# Shaping a minibinder against a Chloroflexota protein, change by change

A tryptophan lies at the heart of this site, flanked by a proline-containing strand and a helix that ends in tyrosine and methionine. The target is a pyridoxamine 5'-phosphate oxidase N-terminal domain-containing protein from a Chloroflexota bacterium, and its partner is a 65-residue minibinder. All structures and outcomes here are computed predictions, and none comes from an experiment.

Target sequence: MRRRRPRSPRCAARPGCPPPWTRHANRDVRTNLTVDDLGNLLSLPLVGTLATYRKNGEVLLSPVWFEWADGGFNIVVGRNDVKAQHLHRDARASVAVYENEMPLRGLEMRGTARMFSEGLHELRQRIYHHYMGEGPKTPDEAEIGVRIEGTIRAWDFAD

Starting binder: MLKVRVHPISDDEHGFAIALIIATTDDGKEYPLPGVIPKDVAKRGSLSEKQFERLFPSFYKEIKE

In silico complex, binder last:
């Protein structure tokens, strides 16, 4: 005695089978990742988004270039930029970095900023070589360094 | 070979510019895209092909396909 069992729901050419794309439900998002789980994301020349606070409490969002090193962000900003003025007054800072291709990796840091000039020449060289393949064409005095450390949330979209 | 021109569109308070970036192929076809890059880089008016590939790799691949 032999009976046939129903076939697997993966039967694209058959009536009643769900479309293949319905298997991509939101349950594929992974959260609570570590930096190590992001592979090379923070080594890519991505544009980061920096959040700083105006005196009235409103948020300013700014694009930034960055270096990830030693568990935090190193950023260079114009010395007279509005975001630099914000950070001199209010050290709270958040950074988001993410990609727009699979696996849609991303990271948010909520932290605090330290403004610095020591080692700025070398940082400017590393960042500009990373993004442009050559050093900056402006003097070091045009910019200031920002070190951001804090709490990290990381995610991707497992296929 | 791509020739890449950069036209700042807006002044901003962020030290970055929103720019129109136009990549032109040898046959003269133009590929415009918006981009966000530092203001001092946008003022250069151009990018090398290698710089364009670094900053906008997905668009570079689409143009080269």
């Amino acid at each position: 005695m032999r009976r046939r069992r129903p076939r697997s729901p993966r039967c694209a050419a058959r009536p009643g089978c769900p479309p293949p794309w319905t298997r991509h439900a939101n349950r594929d998002v992974r959260t609570n990742l570590t930096v190590d789980d992001l592979g090379n994301l923070l080594s890519l020349p991505l544009v980061g988004t920096l959040a700083t606070y105006r005196k009235n409490g409103e948020v300013l969002l700014s694009p930034v270039w960055f270096e990830w090193a030693d568990g935090g962000f190193n950023i260079v900003v114009g010395r007279n930029d509005v975001k630099a003025q914000h950070l001199h007054r209010d050290a709270r800072a958040s950074v988001a970095v993410y990609e727009n291709e699979m696996p849609l990796r991303g990271l948010e840091m909520r932290g605090t900023a330290r403004m610095f000039s020591e080692g700025l020449h070398e940082l400017r060289q590393r960042i500009y070589h990373h993004y442009m393949g050559e050093g900056p064409k402006t003097p070091d005095e045009a910019e200031i360094g920002v070190r951001i450390e804090g709490t990290i949330r990381a995610w991707d979209f497992a296929d | 070979m791509l020739k890449v021109r950069v036209h700042p569109i807006s002044d901003d308070e962020h030290g970055f510019a929103i720019a129109l970036i136009i990549a032109t192929t040898d046959d003269g076809k133009e590929y415009p895209l918006p981009g966000v890059i530092p203001k001092d880089v946008a003022k250069r008016g151009s990018l090398s092909e290698k710089q364009f590939e670094r900053l906008f790799p997905s668009f570079y691949k689409e143009i080269k396909e």

Each variant is built on the working design, the best so far, and compared with it. Changes are always in the binder.

## 1. R54K

Binder R54, in helix 2, only grazes target P45 and H129 through G133. Can lysine stand in for it?

R54K ranks worse and is dropped. The variant cannot be placed reliably on the target, but the result suggests that positive charge alone does not replace arginine.

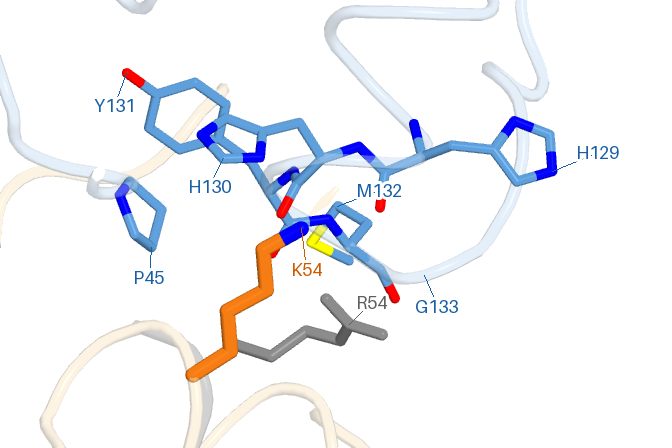
R54K overlaid on the earlier pose near target P45, Y131 and M132, with the old side chain gray, the new one orange and target residues blue. In every panel, a dashed line is a polar contact in that particular model; some don't hold up in repeat predictions, and the text doesn't count them.

## 2. E13G

What happens when binder E13, a loop residue without steady target contact, becomes glycine?

Computed binding goes down, so E13 stays. The variant's placement is uncertain; glycine may make the loop too flexible.

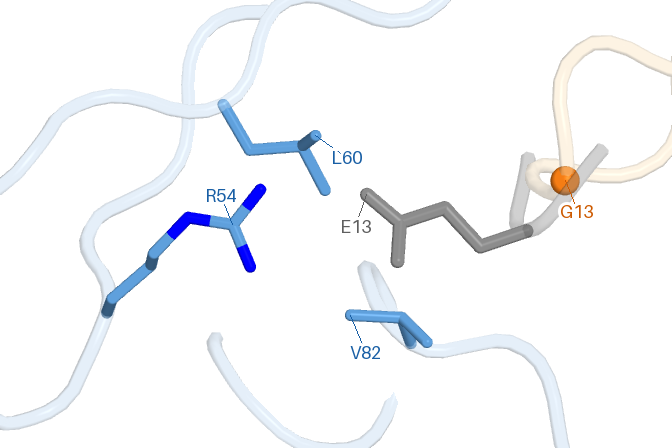
E13G beside target R54, L60 and V82.

## 3. E13L

How does a hydrophobic leucine fare in place of that same loop glutamate?

E13L ranks about level with the working design and is not adopted. No dependable model of the complex shows whether leucine finds a partner.

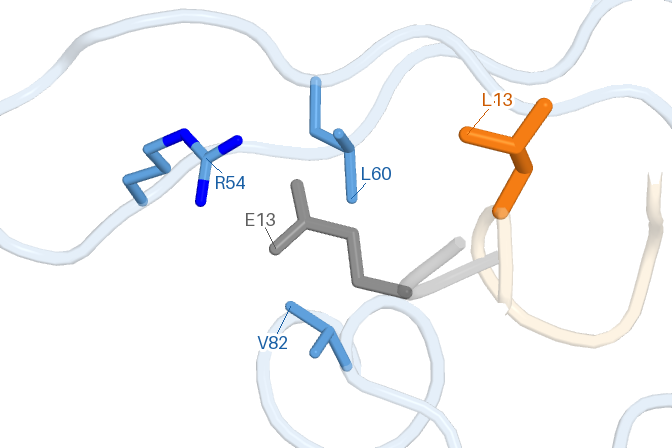
E13L overlaid on the earlier pose, with target R54, L60 and V82.

## 4. E13G/H14D

In the same binder loop, H14 rests against target L60 and hydrogen-bonds through its backbone to target K83. What follows when aspartate replaces it, together with glycine at 13?

The prediction hardly moves, and neither change is kept. Since E13G alone falls behind, H14D may offset its cost, though the binding geometry is too uncertain to say how.

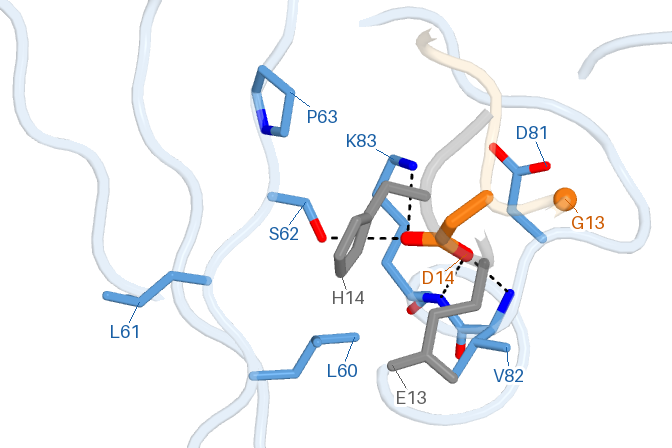
E13G/H14D near target L60 through P63 and D81 through K83.

## 5. F16W

Binder F16, on strand 2, lies against target P63, V64 and W65. What does the larger ring of tryptophan do here?

F16W comes out ahead in the prediction and joins the working design. W16 keeps those contacts, reaches target V47 and hydrogen-bonds to the backbone of target P63. The gain probably reflects a broader ring and an NH donor that phenylalanine lacks. Elsewhere, binder D40 and R44 settle against target Y128 and M132, respectively, while binder V36 eases away from target P63.

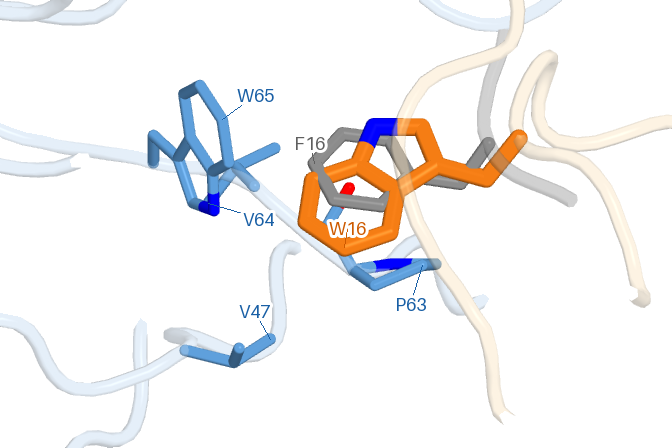
F16W with target V47, P63, V64 and W65.

## 6. L55V

Binder L55, in helix 2, leans on target Y131. Does the shorter valine serve as well?

L55V is predicted to destabilize the complex greatly and is discarded. Its contacts cannot be assigned with confidence. Valine may fall short of the tyrosine, and its branching near the backbone suits helices less well.

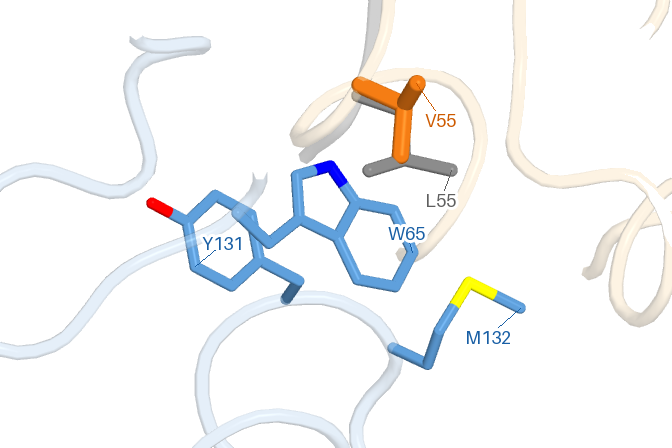
L55V near target W65, Y131 and M132.

## 7. L55Y

What if that leucine against target Y131 becomes the larger tyrosine?

L55Y ranks far worse, again without a trustworthy pose, and leucine stays. With both a smaller and a larger side chain behind, the position seems to need leucine's particular shape.

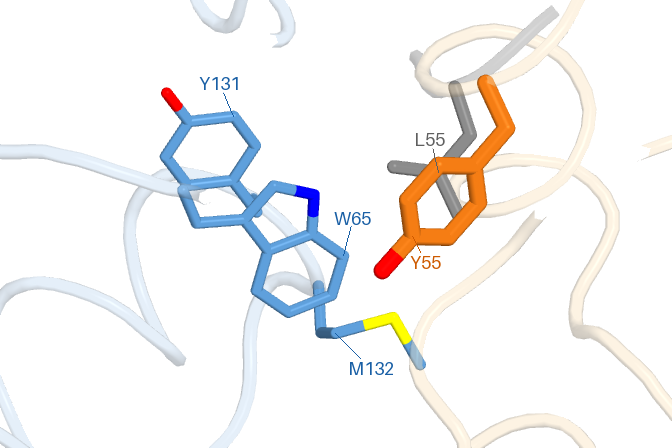
L55Y overlaid on the earlier pose, with target W65, Y131 and M132.

## 8. K61R

Binder K61, in helix 3, has no lasting contact with the target. Does arginine make a difference?

Computed binding is essentially unchanged, so K61 remains. R61 does form a salt bridge with target E101, but such a pair may gain little over leaving both charges in water.

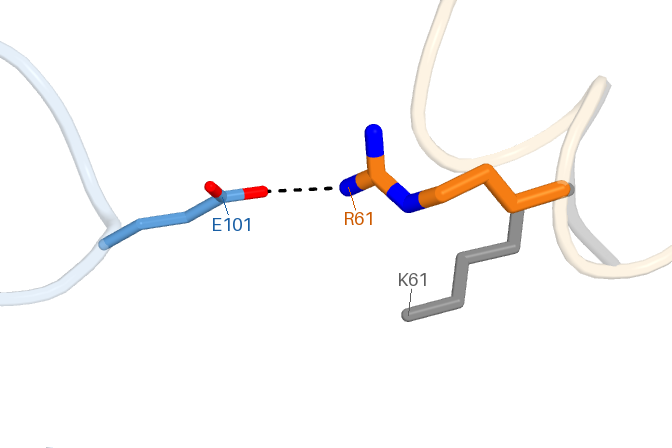
K61R with target E101.

## 9. R54H

In the working design, binder R54 now sits against target P45 and Y131. How does histidine compare?

The predicted effect is strongly negative, and arginine is retained. No reliable placement emerges. Taken with R54K, this suggests that arginine's reach and flat charged tip matter here.

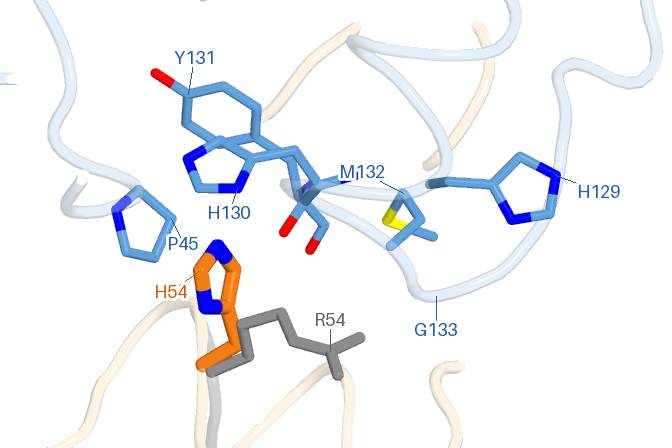
R54H overlaid on the earlier pose, with target P45 and H129 through G133.

## 10. I18R

Binder I18, on strand 2, makes no steady target contact. What comes of swapping this hydrophobic residue for arginine?

Computed binding goes up sharply, and I18R is carried forward. R18 has no steady target partner either, so contacts do not explain the gain. An effect on the binder's own fold or on longer-range electrostatics is possible.

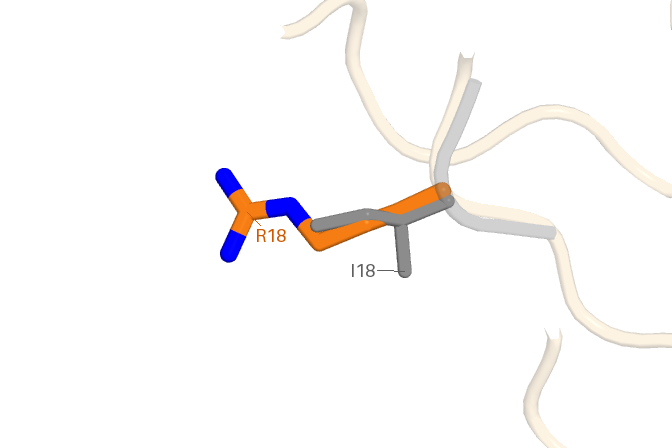
I18R, with no target residue close enough to draw.

## 11. H14Q

Binder H14 now touches target S62 and P63, with its backbone still bonded to target K83. What does glutamine do in its place?

H14Q comes out behind in the prediction and is set aside. Q14 keeps the backbone bond and adds a hydrogen bond to target S62, but leaves target P63. Binder E13 trades a salt bridge with target R54 for a backbone bond to target V82, and binder K61 pairs with target E101. The new polar contacts apparently do not repay the losses.

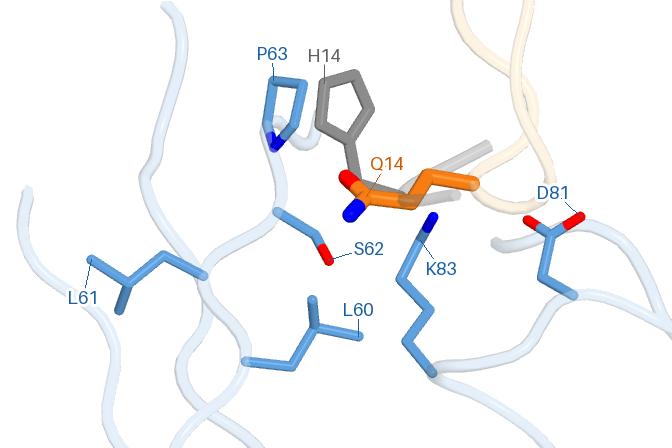
H14Q among target L60 through P63, D81 and K83.

## 12. V36P/F52L

Binder V36, on strand 3, just brushes target P63, while binder F52, in helix 2, has no regular target contact. How do proline at 36 and leucine at 52 fare together?

The pair is predicted to stabilize the complex, and both changes enter the working design. Neither new residue holds a target contact. However, binder D40 gives up its hydrogen bond to target Y128, meets target P136 and K137, and bonds to the latter's backbone. A shift in how the binder sits may be responsible, but neither change can be credited alone.

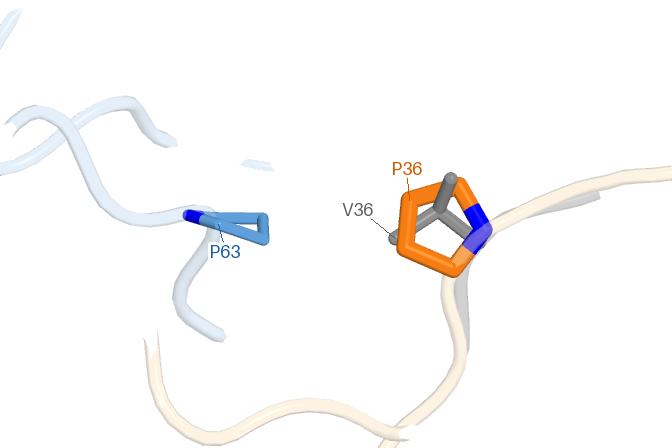
V36P with target P63.

## 13. H14Q/P32R

Binder H14 still contacts target S62, P63 and K83, and binder P32, on strand 3, has no steady target partner. What results from glutamine at 14 with arginine at 32?

This variant ranks far worse and is dropped. Q14 bonds to target S62 and K83 but loses P63, and R32 makes no lasting contact. Binder E13 loses target R54 and V82, and binder K39 loses its salt bridge to target D81, although binder K61 gains one to target E101. The losses may explain the drop, but the two changes cannot be separated here.

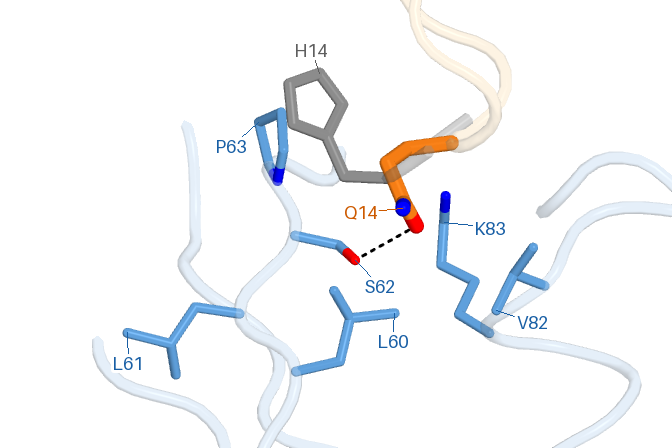
H14Q near target L60 through P63, V82 and K83.

## 14. H14Q

What if glutamine alone replaces that histidine beside target S62 and P63, now that V36P/F52L is in place?

Computed binding goes down steeply even without P32R, so H14 stays. Q14 touches target L60, S62 and P63, bonds to the backbone of target L61 and keeps the bond to target K83. Meanwhile, binder D40 loses its hold on target P136 and K137. Every glutamine variant sheds contacts elsewhere, which suggests that histidine helps seat the whole binder.

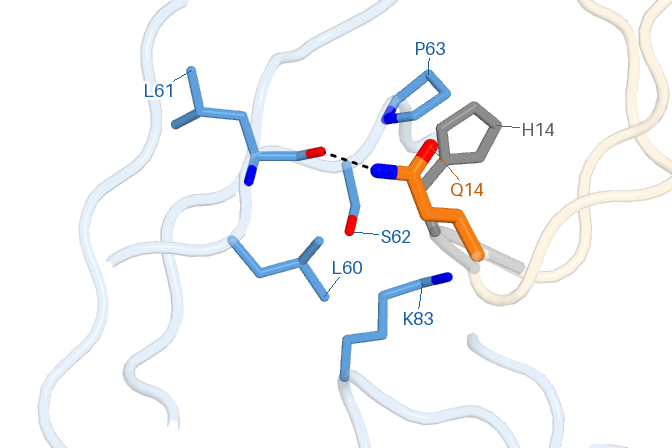
H14Q with target L60 through P63 and K83.

## 15. K61R

Binder K61 still lacks a steady target contact. How does arginine do in the present working design?

This time the predicted effect is negative, and lysine is kept. The salt bridge to target E101 forms again, while binder D40 slips off target P136. In neither background does that bridge appear to bring a net benefit.

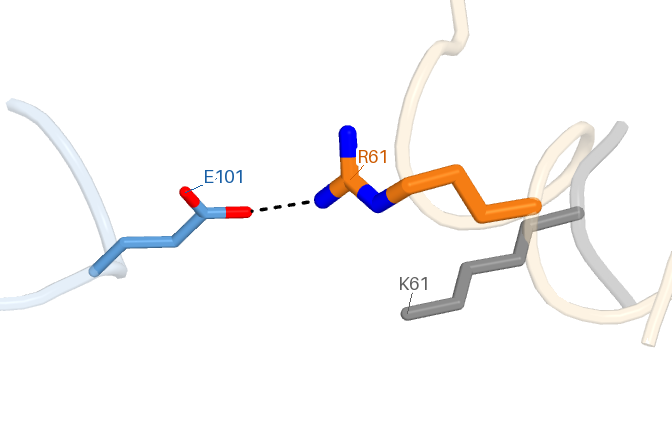
K61R beside target E101.

## 16. A17S

Binder A17 lies on strand 2 between W16 and R18, without consistent target contact. Does serine's added hydroxyl matter?

A17S comes out far behind in the prediction and is not kept. S17 also makes no steady contact, and binder D40 loses target P136, which seems too little to explain the drop. The hydroxyl may disturb the binder's internal packing.

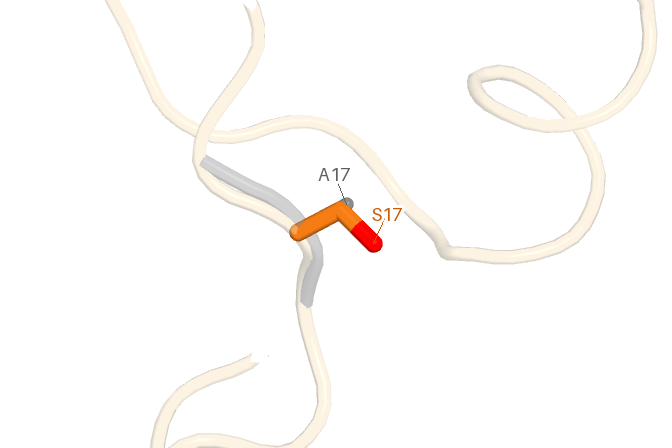
A17S, with no target residue near enough to show.

## 17. G15K

Binder G15, on strand 2, lightly touches target D81 and K83. What happens with a lysine here?

G15K is predicted to destabilize the complex severely, and glycine remains. The variant has no well-defined position on the target. Lysine could in principle pair with the aspartate, but there is probably too little room, and target K83 may repel it.

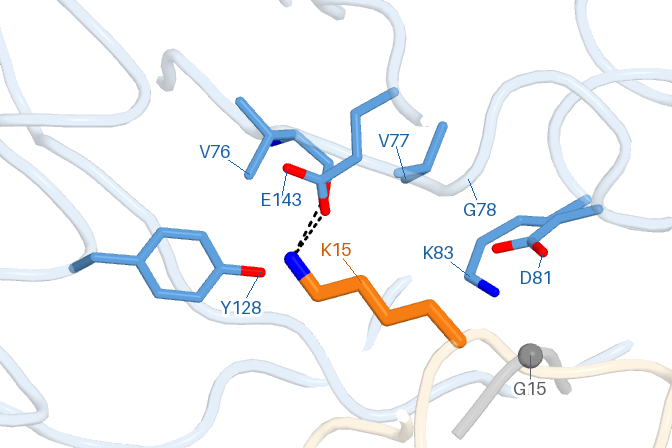
G15K with target V76 through G78, D81, K83, Y128 and E143.

## The resulting design

The best design carries F16W/I18R/V36P/F52L. It ranks far better than the start, and its interface is predicted with confidence.

Final sequence: MLKVRVHPISDDEHGWARALIIATTDDGKEYPLPGPIPKDVAKRGSLSEKQLERLFPSFYKEIKE

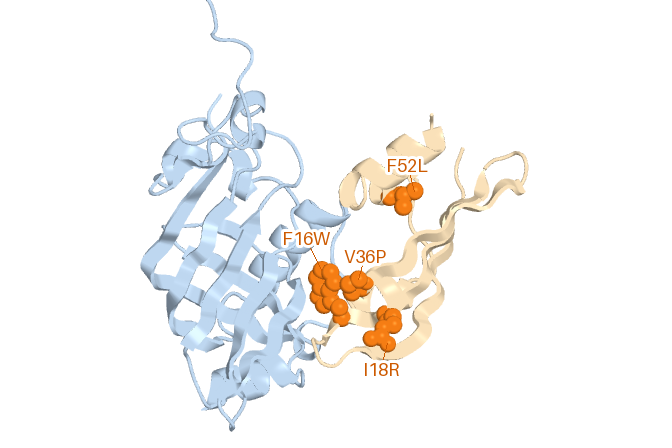
The whole final complex, with the target pale blue, the binder pale orange and side chains that differ from the start as orange spheres.

## What this target wants from a binder

The predictions favor tryptophan at binder position 16, covering target V47 and P63 through W65 while donating a hydrogen bond to the target backbone. Binder P38 and V41 add nonpolar contact with target W65. Along the target helix, they favor leucine at binder position 55, against Y131 and M132, and arginine at binder position 54, against Y131.

Polar residues line the rim of the modelled interface. Binder H14 meets target S62, P63 and K83, and binder E13, K39 and R44 form salt bridges with target R54, D81 and E134, respectively. Binder D40, R44 and Q51 hydrogen-bond along the target stretch from M132 to T138. Away from direct contact, the predictions prefer binder R18 and, as a pair, P36 and L52.

They disfavor lysine for the binder's glycine at 15, serine at 17, glutamine at 14, glycine alone at 13, lysine or histidine at 54, and valine or tyrosine at 55. An extra salt bridge to target E101 brings no predicted gain, so a new contact is best judged by what happens across the rest of the interface.